Designing a minibinder against a Trm112 family protein

The starting design is a 75-residue helical minibinder: SREEMIQRFLDELLDVIEHDPSLETLKKALERMMDFADENGLSYKEIGRLQHELVKHYLKRQAELAKAAKKKKNQ

Its target is a Trm112 family protein, or possibly one domain of it: MISEELLSLLVCPMGKAPLRLEDGALVCSRCGLRFAVQDDIPNMLVEEAELPEGCHSLADLECVRSGDAKVDPT

The predicted pose of the binder on its target:
């Protein structure tokens, strides 16, 4: 189980928003991306995160539409 | 190359955590990672990768220390 102290150190890679613990996963407080936790280790890889309801790709996320997220230069 | 630069930076921070796997050390490593990301214009995929690897390493080291402590207590 992820401690509140550790959780407080983590940010969403998309725009550095705080994360919350919801149903055993980490969820971005701004864009809603859901990062799985396996064996108490969070998977913080954006390409493996679950998109929030109503989004079909990362391009639909608010932080991408607003330009806050830096896209991969390659 | 860009990938070599990023990997060298990551390896340095992983080594720091390996030798002092405290929460304070992880906090400082994450702060250094975010400064590095801003300085070098890292993408969200690169930031996610760095944070993922640092936190994973920290947690695995914590689990190893917990197991070692149990072995000592049982001896």
């Amino acid at each position: 189980m992820i401690s509140e102290e550790l959780l407080s150190l983590l940010v969403c890679p998309m725009g550095k928003a705080p994360l919350r613990l919801e149903d055993g996963a980490l969820v971005c407080s701004r864009c809603g991306l859901r990062f799985a936790v396996q064996d108490d280790i969070p998977n913080m890889l954006v390409e493996e995160a679950e998109l929030p309801e109503g989004c079909h790709s990362l391009a639909d996320l608010e932080c991408v539409r607003s330009g806050d997220a830096k896209v991969d230069p390659t | 190359s860009r990938e070599e630069m990023i990997q060298r930076f990551l390896d340095e921070l992983l080594d720091v955590i390996e030798h002092d796997p405290s929460l304070e050390t992880l906090k400082k490593a994450l702060e250094r990672m975010m400064d590095f990301a801003d300085e070098n214009g890292l993408s969200y995929k690169e930031i996610g990768r760095l944070q993922h690897e640092l936190v994973k390493h920290y947690l695995k080291r914590q689990a190893e220390l917990a197991k070692a402590a149990k072995k000592k207590k049982n001896q």

Every structure and binding verdict here is predicted by computation, and none is measured.

The binder rests on the target through its second and third helices. On helix 2, Leu23, Lys27 and Leu30 gather around target Leu9, and Asp38 forms a salt bridge with target Lys16. Helix 3 follows the target's loops, where Gln51 hydrogen-bonds to the backbone of target Val11, and His52 to that of target Pro42 and Met44. Each trial alters the template, meaning the best design so far. Residues belong to the binder unless marked as the target's.

1. Problem: Is the I47V variant predicted to bind more tightly than the template? Solution: No, about as tightly. Valine is a carbon shorter than isoleucine but still reaches target Pro13 from helix 3. The template keeps Ile47.

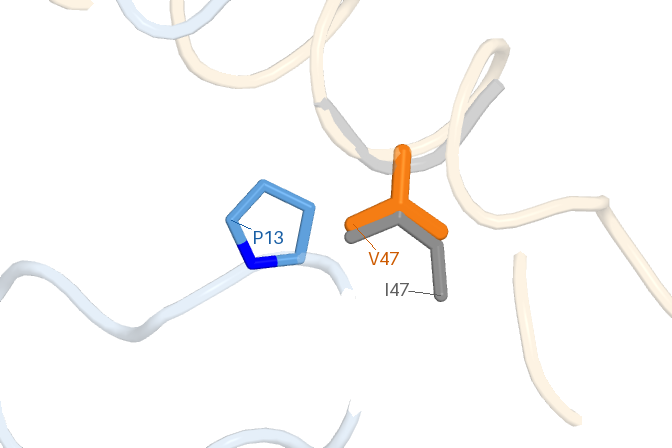
I47V beside target Pro13, with the old side chain gray, the new one orange and target residues blue. Here and below, any dashes link polar atoms that lie close in one sampled model; the text goes by what most predictions agree on, which may be fewer bonds.

2. Problem: What is the computed verdict on K45R: tighter, looser or the same? Solution: Tighter. Lys45, early in helix 3, lies against target Glu47, whereas arginine meets target Val46 and forms a salt bridge with target Asp72. Ser43 also gains a hydrogen bond to that aspartate. Arginine's longer reach and broad charged group probably suit this acidic region. K45R enters the template.

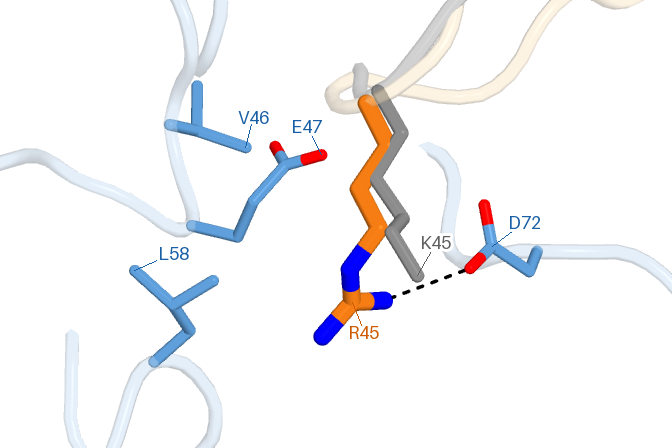
K45R with target Val46, Glu47, Leu58 and Asp72.

3. Problem: In which direction, if any, does Q51I/K56V/L59W move predicted binding? Solution: Sharply downward. Along helix 3, Ile51 touches target Met44 but cannot make glutamine's hydrogen bond to target Val11. Val56 hardly reaches target Ile41, while Trp59 keeps leucine's partners and adds target Asp40. The lost bond and thinner cover over target Ile41 may both matter, but no substitution is isolated. The template stands.

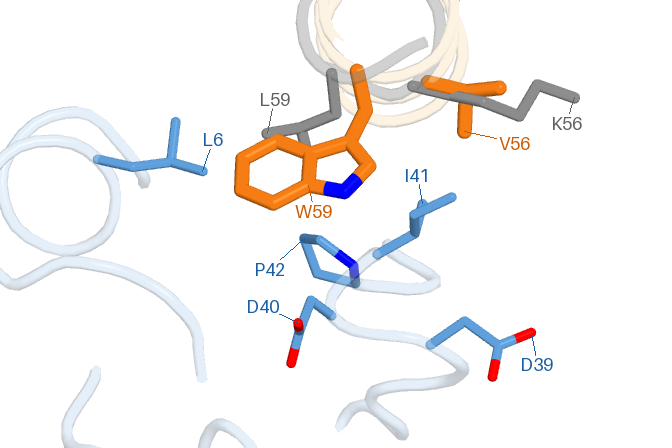
L59W and K56V near target Leu6, Asp40 and Ile41.

4. Problem: Would K28R be a gain or a loss for modelled binding? Solution: Neither one. This helix 2 position makes no lasting target contact as lysine or arginine, and its charge is conserved. Lys28 stays.

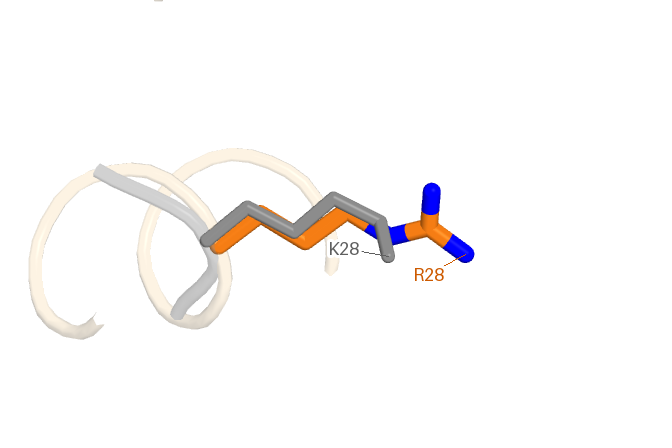
K28R, with no target residue near enough to draw.

5. Problem: After L30R/R45E/L59K, is the binder expected to bind more or less avidly? Solution: Far less avidly. Arg30 adds a hydrogen bond to the backbone of target Leu9, but Glu45 loses the salt bridge to target Asp72, and Lys59 leaves target Leu6 for target Asp40. Placing an acid among acids and giving up a nonpolar contact are plausible costs, though their shares are unknown. None is kept.

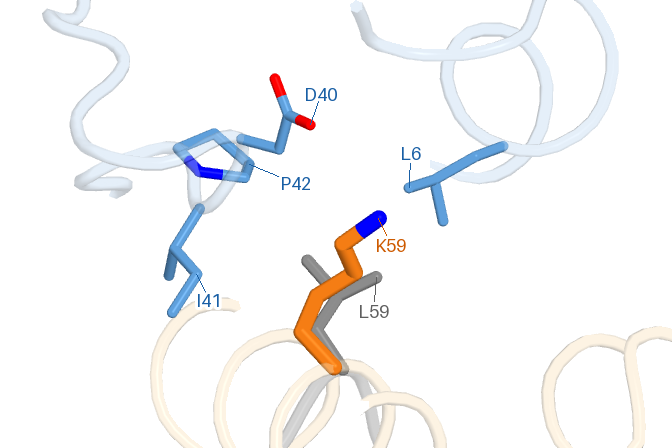
L59K with target Leu6, Asp40, Ile41 and Pro42.

6. Problem: Should R2L go forward into affinity maturation? Solution: No; it is predicted to undermine binding. Arg2 on helix 1 leans on target Pro73, while leucine finds no steady partner, and Ser43 loses contact with target Val71. The longer arginine may help seat this end of the target, and it remains.

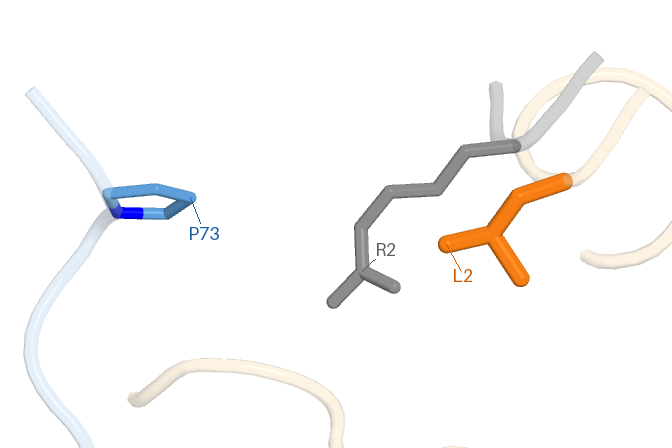
R2L beside target Pro73.

7. Problem: Does the L42R variant bind more tightly than the template in the prediction? Solution: No, less tightly. Either residue, in the loop between helices 2 and 3, only grazes target Lys70, so the contacts do not explain the decline. Leu42 stays.

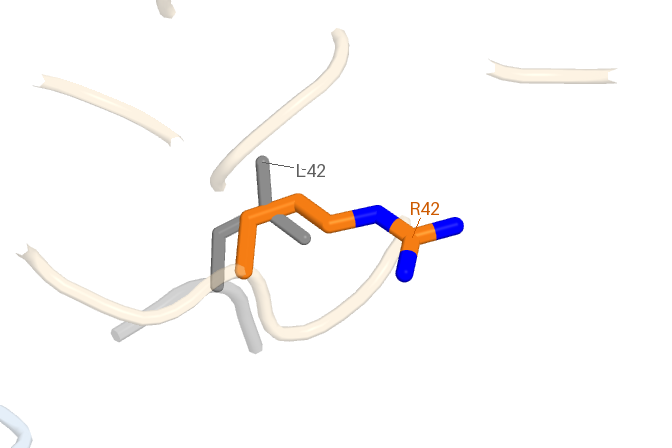
L42R, with no target residue within drawing range.

8. Problem: Is modelled binding tighter, looser or the same with G48K? Solution: Much looser. Gly48 on helix 3 just skims target Pro13, Met44 and Leu45. Lysine presses against target Pro13, Leu45 and Val46 and pairs with target Glu47, yet Arg2 and Ser43 lose contacts along target Val71 to Pro73. A long side chain here probably wedges into a close fit, outweighing the new salt bridge. The template keeps glycine.

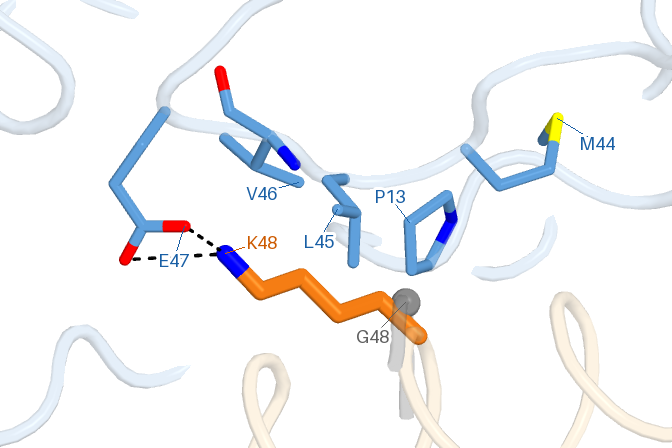
G48K among target Pro13, Met44, Leu45, Val46 and Glu47.

9. Problem: Which way, if at all, does computed binding shift with L23M/Y44A/L54I? Solution: Upward; it improves. Met23 keeps leucine's contacts with target Glu5, Leu6 and Leu9, and position 54 on helix 3 stays out of contact. Near the start of that helix, Ala44 gives up tyrosine's contacts with target Val46, Leu58, Ala69 and Val71, but still touches target Met14 and bonds backbone to backbone with target Lys70. Gly41 and Ser43 gain hydrogen bonds to target Lys70 and Val71 respectively, and Leu26 reaches target Leu9, although Ser43 loses its bond to target Asp72 and Arg2 leaves target Pro73. Removing the ring may let the loops settle together, but no single substitution can take the credit. All three enter the template.

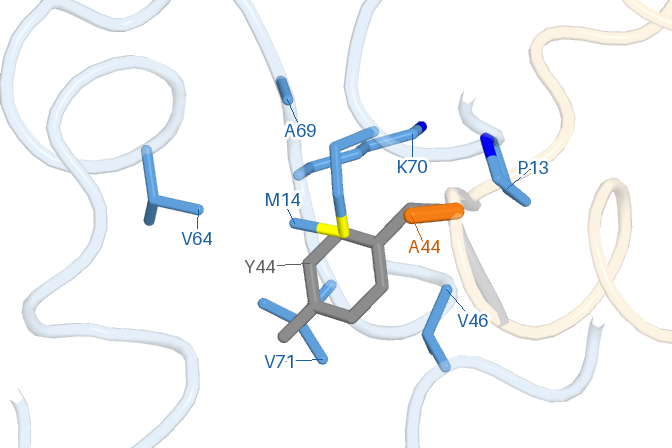
Y44A with target Met14, Val46, Ala69, Lys70 and Val71.

10. Problem: Is E31D/M34L/K73N a predicted gain or loss? Solution: Neither. On helix 2, Leu34 lies against target Lys16 as methionine does. Positions 31 on helix 2 and 73 on helix 3 have no stable target contact before or after. The template is unchanged.

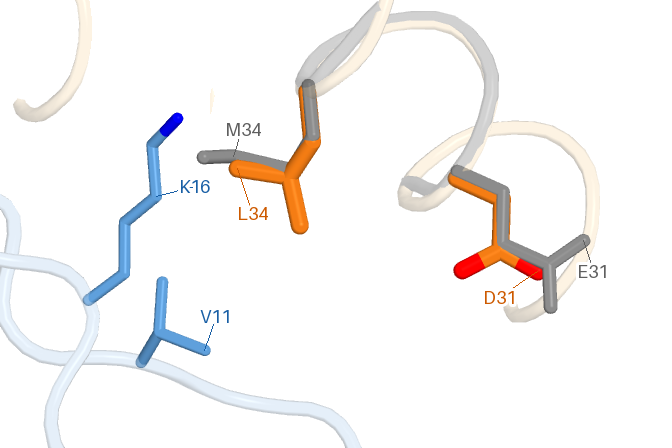
M34L and E31D with target Val11 and Lys16.

11. Problem: After K27L/G48H/H52N, does the modelled binder hold the target more or less avidly? Solution: Much less avidly, it seems. Leu27 still touches target Leu9. His48 adds contacts with target Pro13, Phe35 and Val46 and a hydrogen bond to target Met44. Asn52 keeps histidine's bond to target Met44 but loses the one to target Pro42, and Gly41 loses its bond to target Lys70. Crowding at position 48 would agree with trial 8, though the other substitutions may contribute. None is kept.

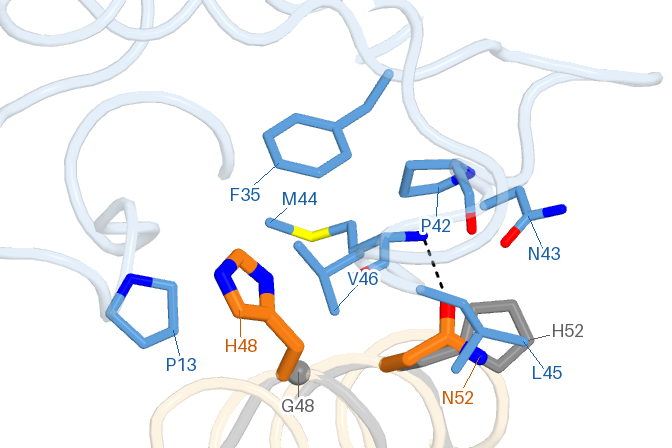
H52N and G48H with target Pro13, Phe35 and Pro42 through Val46.

12. Problem: Does N40H/G41D/K60R belong in a round of affinity maturation? Solution: It is optional; predicted binding seems unaffected. His40, like the asparagine ending helix 2, has no steady target contact. In the loop, Asp41 retains the backbone hydrogen bond to target Lys70 and adds a salt bridge, while Arg60 on helix 3 largely slips off target Ile41. These effects may be small or may cancel. The template stands.

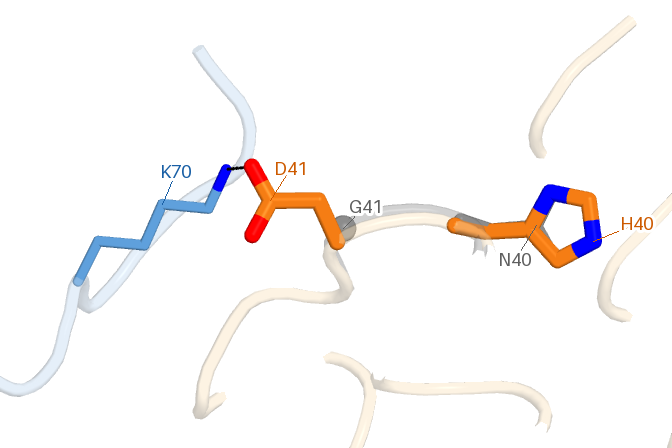
G41D and N40H near target Lys70.

13. Problem: Is the L13Q/M34L/G48A variant expected to bind more tightly than the template? Solution: No, about equally. Position 13 on helix 1 stays off the interface, and Leu34 still meets target Lys16. Ala48 rests on target Pro13, while Arg45 loses some contact with target Glu47 and His52 its bond to target Pro42. A methyl group thus appears tolerable at position 48, at least in this combination. None is carried forward.

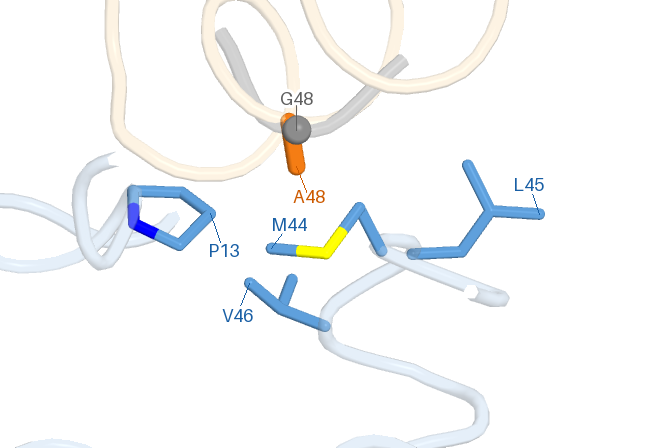
G48A with target Pro13, Met44, Leu45 and Val46.

14. Problem: What is the predicted verdict on M23E/L30R/D38E: tighter, looser or the same? Solution: Looser. Glu23 loses methionine's contacts with target Leu6 and Leu9 and brings a like charge close to target Glu5. Glu38 loses aspartate's salt bridge to target Lys16, while Arg30 again bonds to the backbone of target Leu9. Repulsion and lost contacts along helix 2 are likely causes, though they cannot be separated. The template stays.

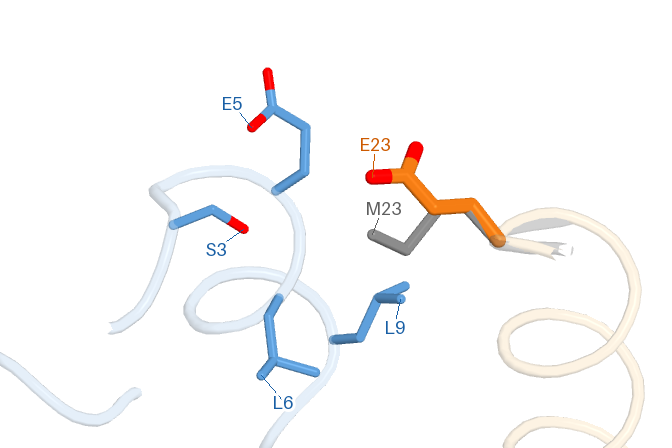
M23E with target Ser3, Glu5, Leu6 and Leu9.

15. Problem: In which direction does M34L alone move computed binding? Solution: There is no clear change. Leucine preserves the contact with target Lys16, so either nonpolar side chain seems to serve, consistent with trials 10 and 13. Met34 remains.

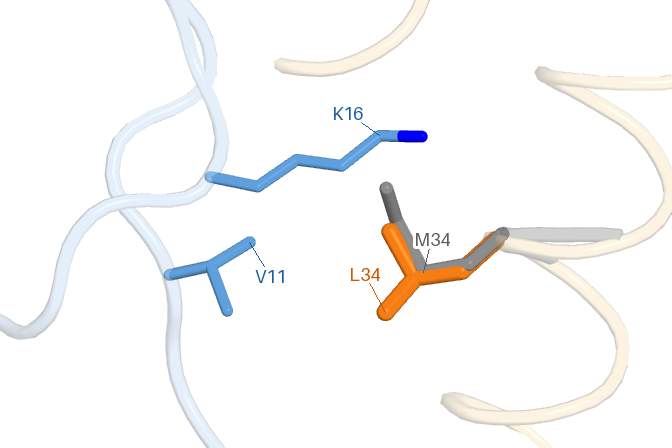
M34L beside target Val11 and Lys16.

16. Problem: Would K60R alone be a gain or a loss in the prediction? Solution: Neither one. Lysine lies against target Ile41 and arginine merely brushes it, which suggests that this particular contact contributes little. Lys60 remains.

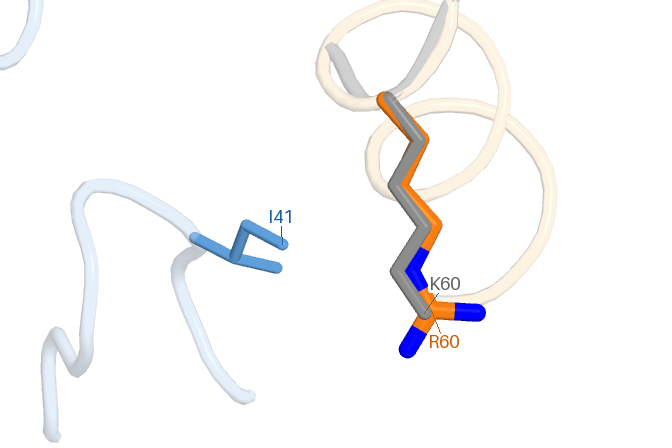
K60R beside target Ile41.

17. Problem: After H52V, is binding predicted to be more or less avid? Solution: Less avid. Valine still touches target Asn43, Met44 and Leu45, but its side chain cannot hydrogen-bond to the backbone of target Pro42 and Met44. Ala44 gains contacts with target Pro13 and Val46, and Lys60 leaves target Ile41. The missing hydrogen bonds are the likeliest cost, and His52 stays.

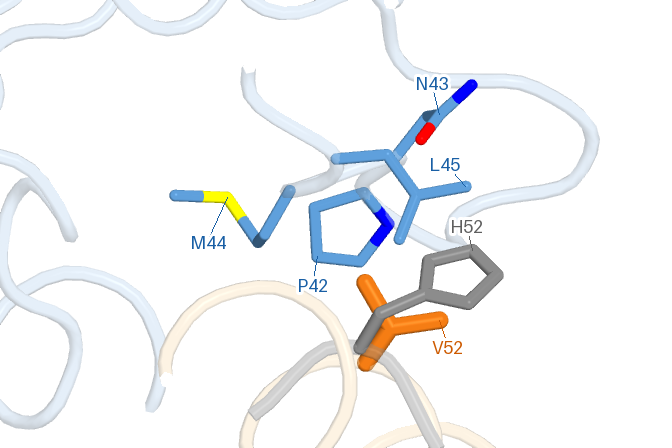
H52V with target Pro42, Asn43, Met44 and Leu45.

The best design carries L23M/Y44A/K45R/L54I and is predicted to bind far better than the start, with a confidently modelled interface: SREEMIQRFLDELLDVIEHDPSMETLKKALERMMDFADENGLSAREIGRLQHEIVKHYLKRQAELAKAAKKKKNQ

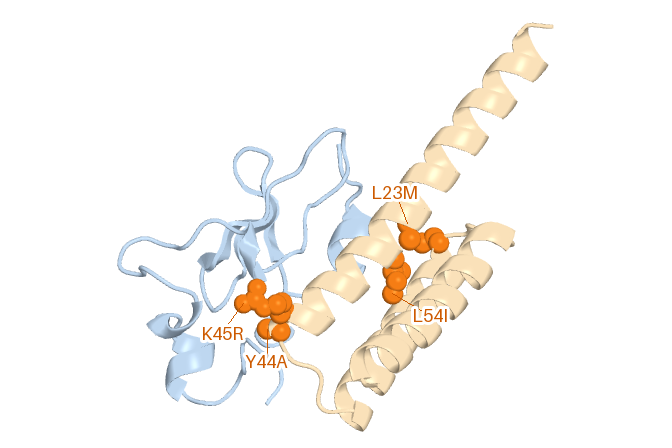
The final complex, with the target pale blue, the binder pale orange and side chains that differ from the start as orange spheres.

Against this target, the predictions favor a binder that follows the exposed loop backbone closely. They prefer arginine at position 45, beside target Glu47 and Asp72, and a hydrogen-bonding histidine at 52. Glutamine at 51 probably helps likewise, though it is changed only in combination. Position 48 appears to need glycine or alanine. Alanine at 44, in company with Met23 and Ile54, accompanies a favorable fit along target Lys70 and Val71. Nonpolar side chains at 23, 26, 30, 55 and 59 cover the patch formed by target Leu6, Leu9, Ile41 and Pro42, while Asp38 pairs with target Lys16.

Conservative substitutions at 28, 34, 47 and 60 make little computed difference. The predictions disfavor bulk at 48, valine at 52 and arginine at 42, as well as leucine at 2 where Arg2 reaches the target. On the weaker evidence of combined substitutions, they also disfavor acidic residues at 23 and 45, where the target is already negatively charged.